Biochemist: The target is an archaeal protein containing an OB-fold domain like that of the single-stranded DNA binding protein Ssb: MKASEVKPDMRRIELELTIVEMEEPRPYTRRDGREGRVATATGEDDSGRVKVSLWDADVDRVKVGSRIKITNGYSRMFRGEVHVSSGIYGKLEVLS

The starting antibody Fv, numbered sequentially along each chain, is: VH: DVQLQESGPGLVKPSQSLSLTCTVTGYSITSNYLLNWIRQFPGNKLEWMGYIQNNGDTFYNPSLKSRISITRDTSKNQFFLQLNSVTTEDTATYYCAITRNGILYWGQGTLVTVSA VL: DIVLTQSPTIMSVSPGEKVTLTCSASSSLGGDFFYWYQQKPGSSPKVWIYSADNLESGVPARFSGSGSGTSYSLTISSMEAEDAASYFCLQTIQDPLTFGGGTKLELK

Modelled complex:
Amino acid sequence: MKASEVKPDMRRIELELTIVEMEEPRPYTRRDGREGRVATATGEDDSGRVKVSLWDADVDRVKVGSRIKITNGYSRMFRGEVHVSSGIYGKLEVLS
Amino acid sequence: DVQLQESGPGLVKPSQSLSLTCTVTGYSITSNYLLNWIRQFPGNKLEWMGYIQNNGDTFYNPSLKSRISITRDTSKNQFFLQLNSVTTEDTATYYCAITRNGILYWGQGTLVTVSA
Amino acid sequence: DIVLTQSPTIMSVSPGEKVTLTCSASSSLGGDFFYWYQQKPGSSPKVWIYSADNLESGVPARFSGSGSGTSYSLTISSMEAEDAASYFCLQTIQDPLTFGGGTKLELK
């Protein structure tokens, strides 16, 4: 799948992206009361760009320039933009 | 303003195929939705049967994998269920549903009885 | 498959009483992928609470949702006659999507 093909409410997403932008991580409160961190990144491939939501440990593993692979990801509309995330049951791999 | 309407035969004989149509009005099924079939058995248990995605990819409940097919006709704004080799255990109310931001929006439902 | 267990199957409640419906998951869920649906006889299910704790538009404020991980609840602070219905939980975090067996809430 290519970045330009991502639409809202897709499931079983597989994407390889280069991170070209990353917003400053910010805290959020998990439903269990513990503090987590979230960051919005922009991923790019040869087809275009898509927003990527990075959660918790992934915030520290990923930086601008990272090449990542998402498997079994999902997409949602968030504040008027399509975001891709790996979620609990998907995987985000840092390839380089 | 999205409306979903199921249509098809209400009675099917064992070993035959069940075929249903979902007609969607209010916007295009090619935009941003998962297109689902869900059934409700006598006794009210719900079973998600499968979906077809915006890109045409399908995923089916493993309990039905060899018997089920979900397709669509984007020019008619319709999507379809085919369930092969039915038995009386397939008697249920069948719903089509769309997913929008993770939420299911259901059609009216159609009862299909499988009877010898 | 993720199994959702709702118990009891039927609950009878007097008007004005507090109601708590529960749904247990066989594996940890993300709350953003957990939903409650209300169904009245002769009608299709309708989303009632989405993303574990958000009320759908038009749902009375006496309803609330809570939970995380494997344990989720729907609470009615004071039972009204119109609240009598079947309530189903749904998870969408993993395919296949799975529903709980439902709780039929009856007015005593």

Structural biologist: Every structure and binding change here is a computational prediction, not an observation.

Biochemist: The first mutant is H:Y51F, in CDR-H2, where the tyrosine rests against the target's R11. Is it beneficial, detrimental or neutral?

Structural biologist: Detrimental, by prediction. Phenylalanine only grazes R11, and H:N55 loses the target's M10, although H:L34 picks up D9. The hydroxyl may help seat the ring against the arginine. We keep the starting design.

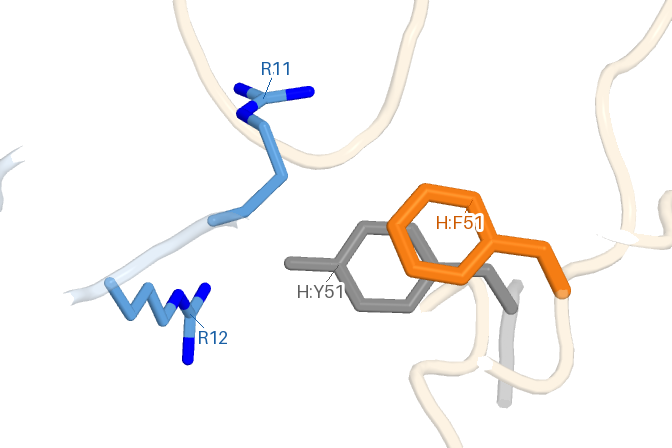
H:Y51F beside target R11 and R12, with the old side chain gray, the new one orange and target residues blue. In every panel, a dashed line is a polar contact in that particular model; the text counts only contacts that most of the models share.

Biochemist: Unprefixed residues are the target's, then. L:D95, in CDR-L3, forms salt bridges with R11 and R12. Is L:D95S a neutral change?

Structural biologist: No, it is predicted to be strongly detrimental, and the mutant cannot be placed reliably on the target. Serine has no charge to offer these adjacent arginines, which suggests the carboxylate is an anchor.

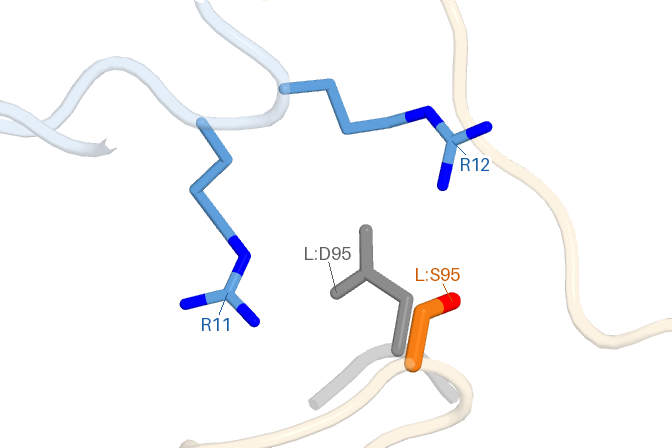
L:D95S laid onto the earlier design's pose, with target R11 and R12.

Biochemist: H:L34 in CDR-H1 lies against R11, and H:F59 in CDR-H2 against R12. Does H:L34N with H:F59L bind more tightly or more loosely than the running best?

Structural biologist: Much more loosely, in the prediction, with no dependable binding arrangement. Both substitutions remove nonpolar surface that probably supports the long arginine side chains, but I can't divide the blame.

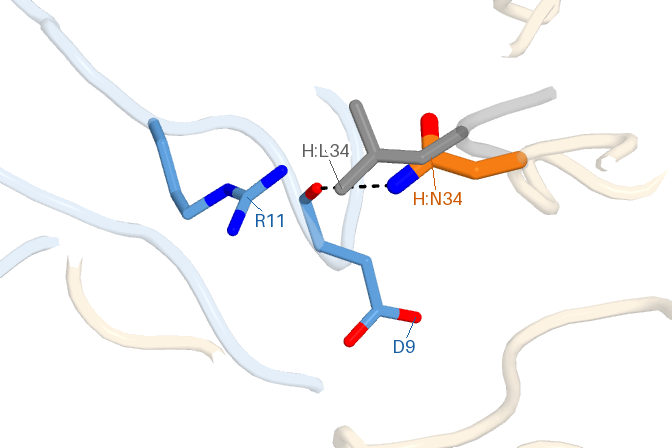
H:L34N with target D9 and R11.

Biochemist: H:N32 in CDR-H1 touches P8, and L:F33 in CDR-L1 meets Y74. Does combining H:N32Y and L:F33L hurt binding?

Structural biologist: Yes, it is expected to. The tyrosine finds no stable partner, and the leucine leaves Y74 and just brushes R76. H:Y33 gains M10, but H:N55 loses it, and H:Q53 gives up its hydrogen bond to the R11 backbone. Either substitution could be disturbing the fit.

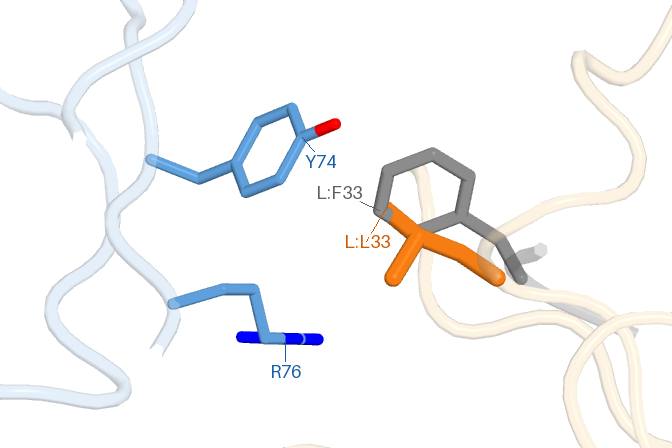
L:F33L with target Y74 and R76.

Biochemist: L:G30, in CDR-L1, is only just in reach of I88. Which label does L:G30P get?

Structural biologist: A strongly detrimental one is predicted. Proline does settle against I88, and H:L34 gains D9, so the contacts don't explain it. Perhaps the ring restricts the backbone in a way this loop cannot accommodate.

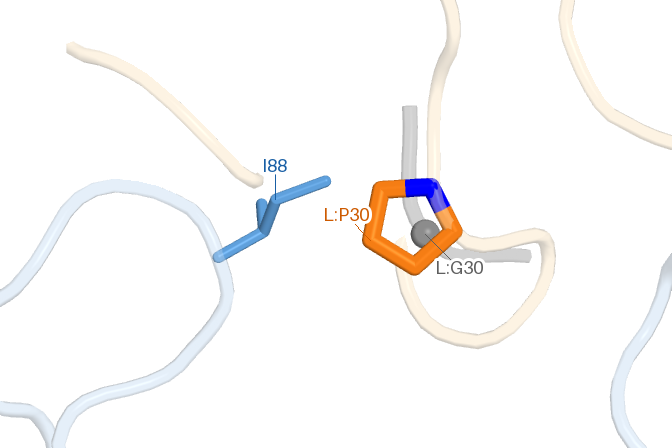
L:G30P with target I88.

Biochemist: Next, H:N54Y comes with L:G30D. The CDR-H2 asparagine skims K7, as the glycine does I88. Is this pair neutral?

Structural biologist: No, it is computed to be beneficial, and it becomes the running best. H:Y54 lies against K7 and M10 and hydrogen-bonds to the E5 backbone. L:D30 still hardly reaches I88, but nearby L:D32 gains a salt bridge to R76. A tyrosine suits those long side chains, and extra negative charge may suit this basic surface, so either substitution could contribute.

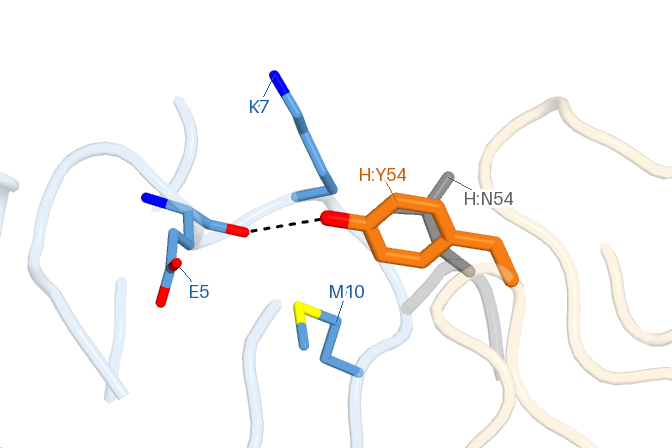
H:N54Y with target E5, K7 and M10.

Biochemist: From there, H:Y54N reverts the tyrosine touching E5, K7 and M10, while H:F59L replaces the ring against R12. Tighter or looser?

Structural biologist: Looser, as modelled. The asparagine keeps only a faint touch on K7, while the leucine still meets R12. H:N32 loses P8 and H:Y33 gains D9. That fits a useful role for H:Y54, though the second substitution prevents a clean test. Both aromatics stay.

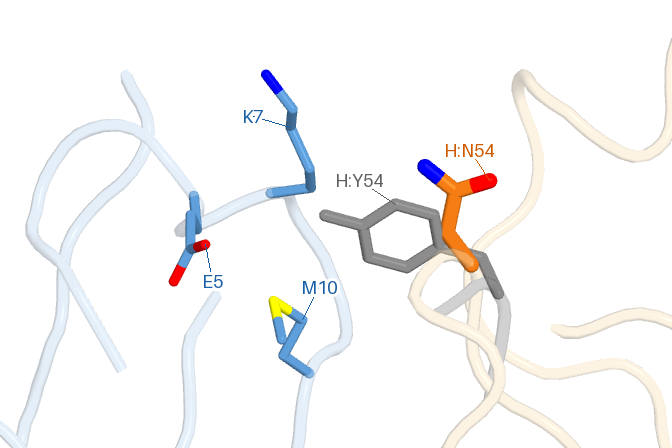
H:Y54N with target E5, K7 and M10.

Biochemist: H:G102, in CDR-H3, hydrogen-bonds to D9 through its backbone. Does H:G102Y hurt?

Structural biologist: Yes, predicted binding weakens. The tyrosine contacts D9, R11 and Y74 and hydrogen-bonds to the backbones of M10 and S75, but the original bond to D9 is gone. Glycine may allow a close approach or a loop shape worth more than those additions.

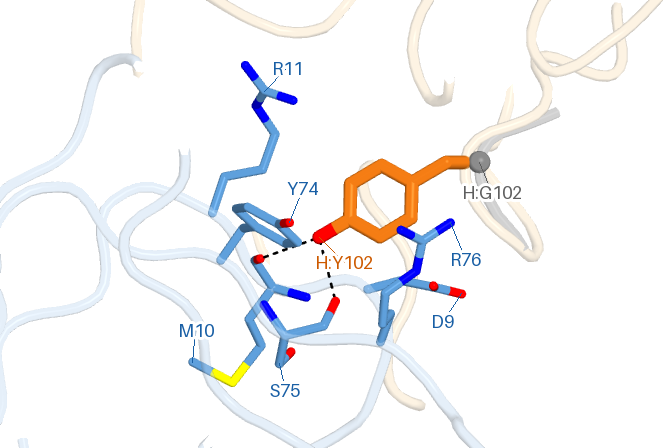
H:G102Y with target D9, M10, R11, Y74, S75 and R76.

Biochemist: H:Q53 in CDR-H2 hydrogen-bonds to the R11 backbone, and L:D32 in CDR-L1 pairs with R31 and R76. How would you label H:Q53M with L:D32W?

Structural biologist: Highly detrimental, according to the prediction, which yields no trustworthy complex. Methionine lacks the glutamine's hydrogen-bonding amide, and tryptophan puts uncharged bulk where a carboxylate was. Either loss might be enough.

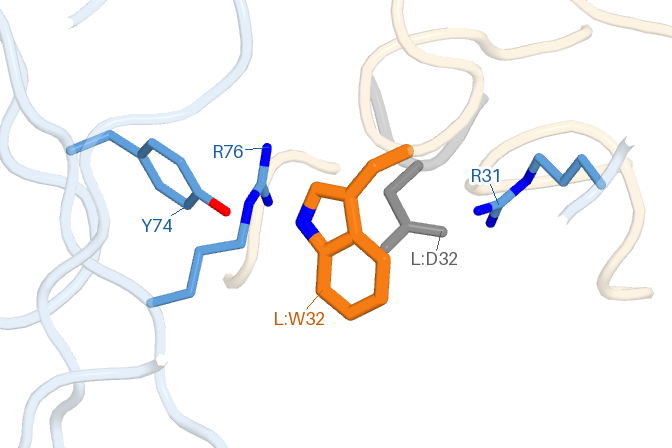
L:D32W with target R31, Y74 and R76.

Biochemist: Now L:D32L changes that same partner of R31 and R76, and L:S51Q changes a CDR-L2 residue whose backbone bonds to R31. Is the combination neutral?

Structural biologist: No, the expected loss is large. L:Q51 keeps the backbone bond, but L:L32 makes only glancing contact with R31 and Y74, and H:Q53 loses its bond to R11. The missing salt bridges are the likeliest cause, though L:D32 is never changed alone.

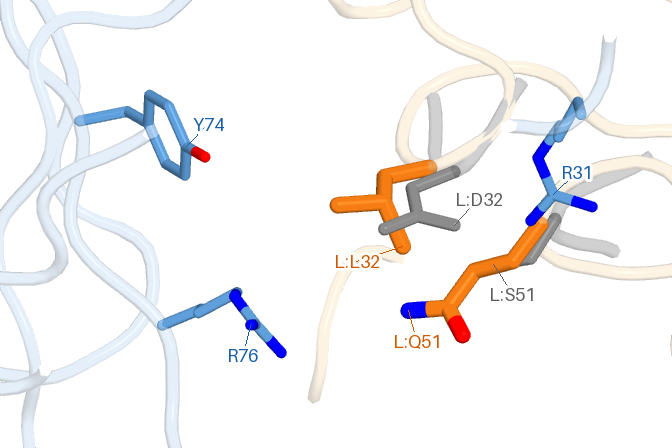
L:D32L and L:S51Q with target R31, Y74 and R76.

Biochemist: L:G31, also in CDR-L1, lightly touches the target's R31. Relative to the running best, is L:G31D tighter or looser?

Structural biologist: It is predicted to be looser. The aspartate lies against R31 without forming a salt bridge. L:F33 and L:Y35 engage R76 and L:D53 presses closer on R31, but L:D32 loses its bridge to R76, and framework L:S68 loses the target's R31 and D32. Another acid here seems to disrupt an existing network.

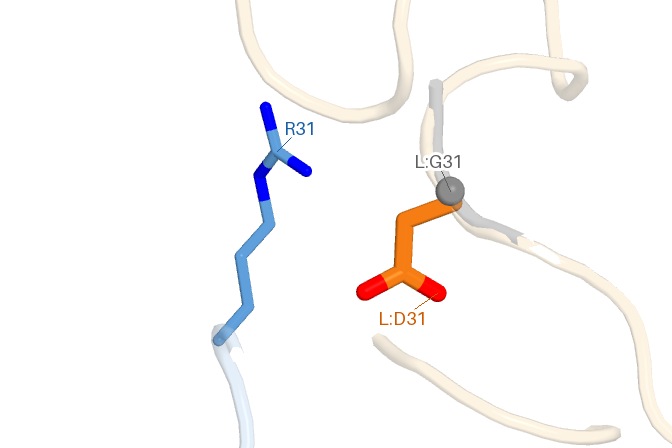
L:G31D with target R31.

Biochemist: L:L97, in CDR-L3, has marginal contact with R11. Does L:L97F harm binding?

Structural biologist: No, it is predicted to help, and it joins the running best. Phenylalanine makes firm contact with R11. The larger, flat side chain probably fills space beside the arginine, and aromatic faces are generally good partners for a guanidinium group.

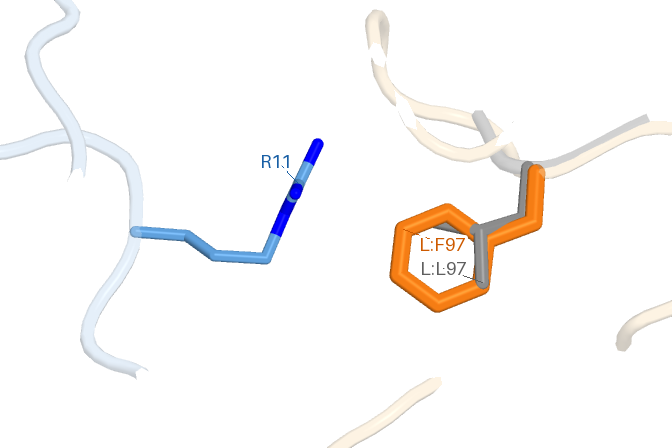
L:L97F with target R11.

Biochemist: What about L:F33L alone, replacing the ring that meets Y74: beneficial, detrimental or neutral?

Structural biologist: The computed effect is detrimental. Leucine still reaches Y74 this time, but presumably matches its ring less well than phenylalanine does. This substitution may therefore account for some of the earlier loss alongside H:N32Y.

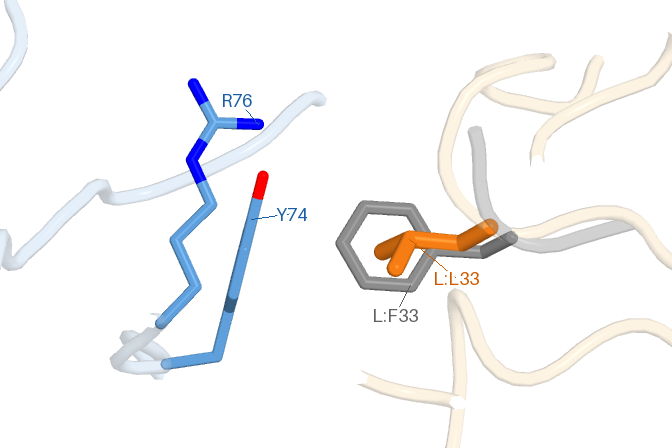
L:F33L with target Y74 and R76.

Biochemist: And L:F33Y, at the same contact with Y74? Is that neutral?

Structural biologist: No, it is modelled as very detrimental. The Y74 contact persists and L:I93 loses I88, which hardly explains so large a drop. The hydroxyl may be crowded or lack a partner. Together with the leucine result, this suggests the site prefers a wholly nonpolar ring.

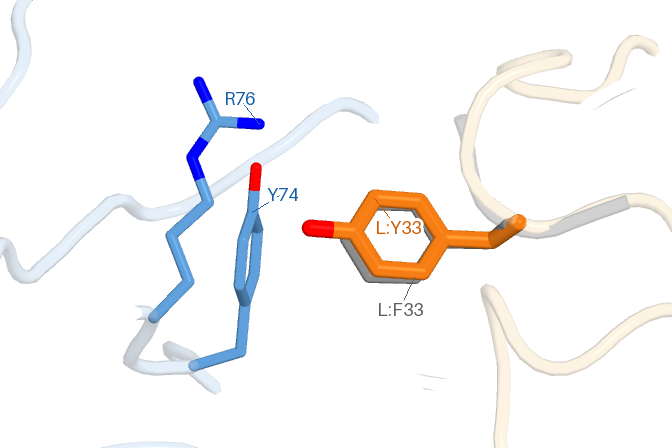
L:F33Y with target Y74 and R76.

Biochemist: H:Y51L returns to the tyrosine resting against R11. Is this mutant a tighter or a looser binder?

Structural biologist: Far looser, by prediction. Leucine scarcely reaches R11, and new contacts from H:L34 to D9 and H:Q53 to M10 don't compensate. Phenylalanine also loses ground here, so the tyrosine's full reach, both ring and hydroxyl, appears to matter.

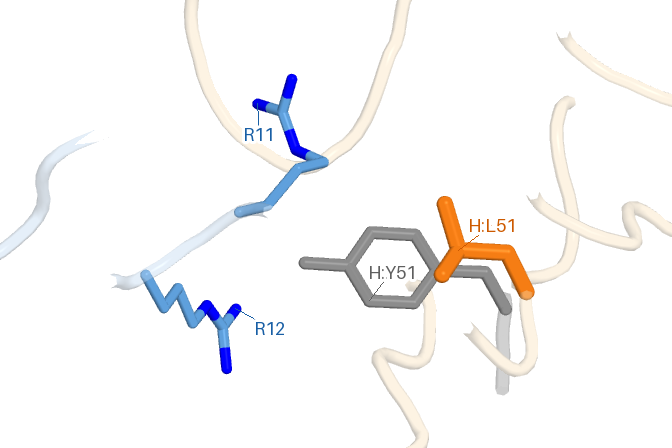
H:Y51L with target R11 and R12.

Biochemist: L:I93, in CDR-L3, sits against I88 and Y89 in the starting design. Does L:I93T hurt?

Structural biologist: No, predicted binding improves, and we keep it. Threonine retains Y89 but lets go of I88, so the contacts don't account for the gain. A smaller, more polar side chain may simply fit this spot more comfortably.

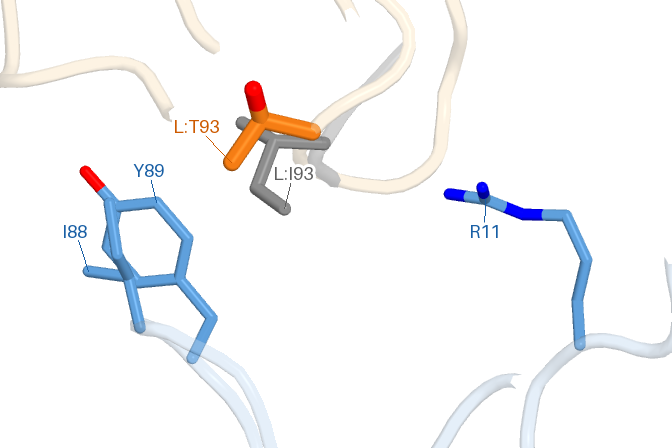
L:I93T with target R11, I88 and Y89.

Biochemist: Which design is best overall?

Structural biologist: The one carrying H:N54Y, L:G30D, L:L97F and L:I93T. Its predicted binding is far better than the start's, and its interface is modelled with confidence. The sequence is: VH: DVQLQESGPGLVKPSQSLSLTCTVTGYSITSNYLLNWIRQFPGNKLEWMGYIQYNGDTFYNPSLKSRISITRDTSKNQFFLQLNSVTTEDTATYYCAITRNGILYWGQGTLVTVSA VL: DIVLTQSPTIMSVSPGEKVTLTCSASSSLDGDFFYWYQQKPGSSPKVWIYSADNLESGVPARFSGSGSGTSYSLTISSMEAEDAASYFCLQTTQDPFTFGGGTKLELK

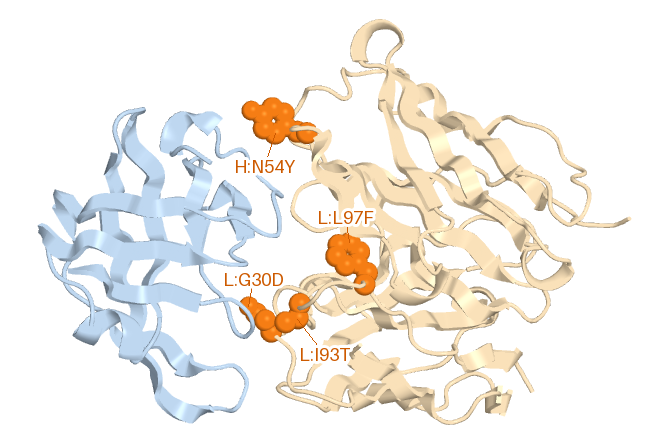
The final complex, with the target pale blue, the binder pale orange and side chains that differ from the start as orange spheres.

Biochemist: What does this target want from a binder?

Structural biologist: The predictions favor surrounding its loop arginines with well-placed acids and close packing. R11 is central: L:D95 pairs with it and R12, while H:Y51, L:F97 and H:L34 enclose it, and H:Q53 and L:T92 bond to its backbone. H:F59 supports R12. A second acidic patch, L:D32 and L:D53, holds R31, with L:D32 also reaching R76.

Elsewhere they favor phenylalanine at L:33 against Y74, glycine at H:102 for the backbone bond to D9, and threonine over isoleucine at L:93 beside Y89. Tyrosine at H:54, over K7 and M10, is favored in combination with aspartate at L:30.

They argue against removing the salt-bridging acids, trimming H:Y51, adding a hydroxyl to L:F33, or putting proline at L:30 or aspartate at L:31. Extra contacts and extra negative charge are not expected to help in themselves, especially when they displace interactions already in place.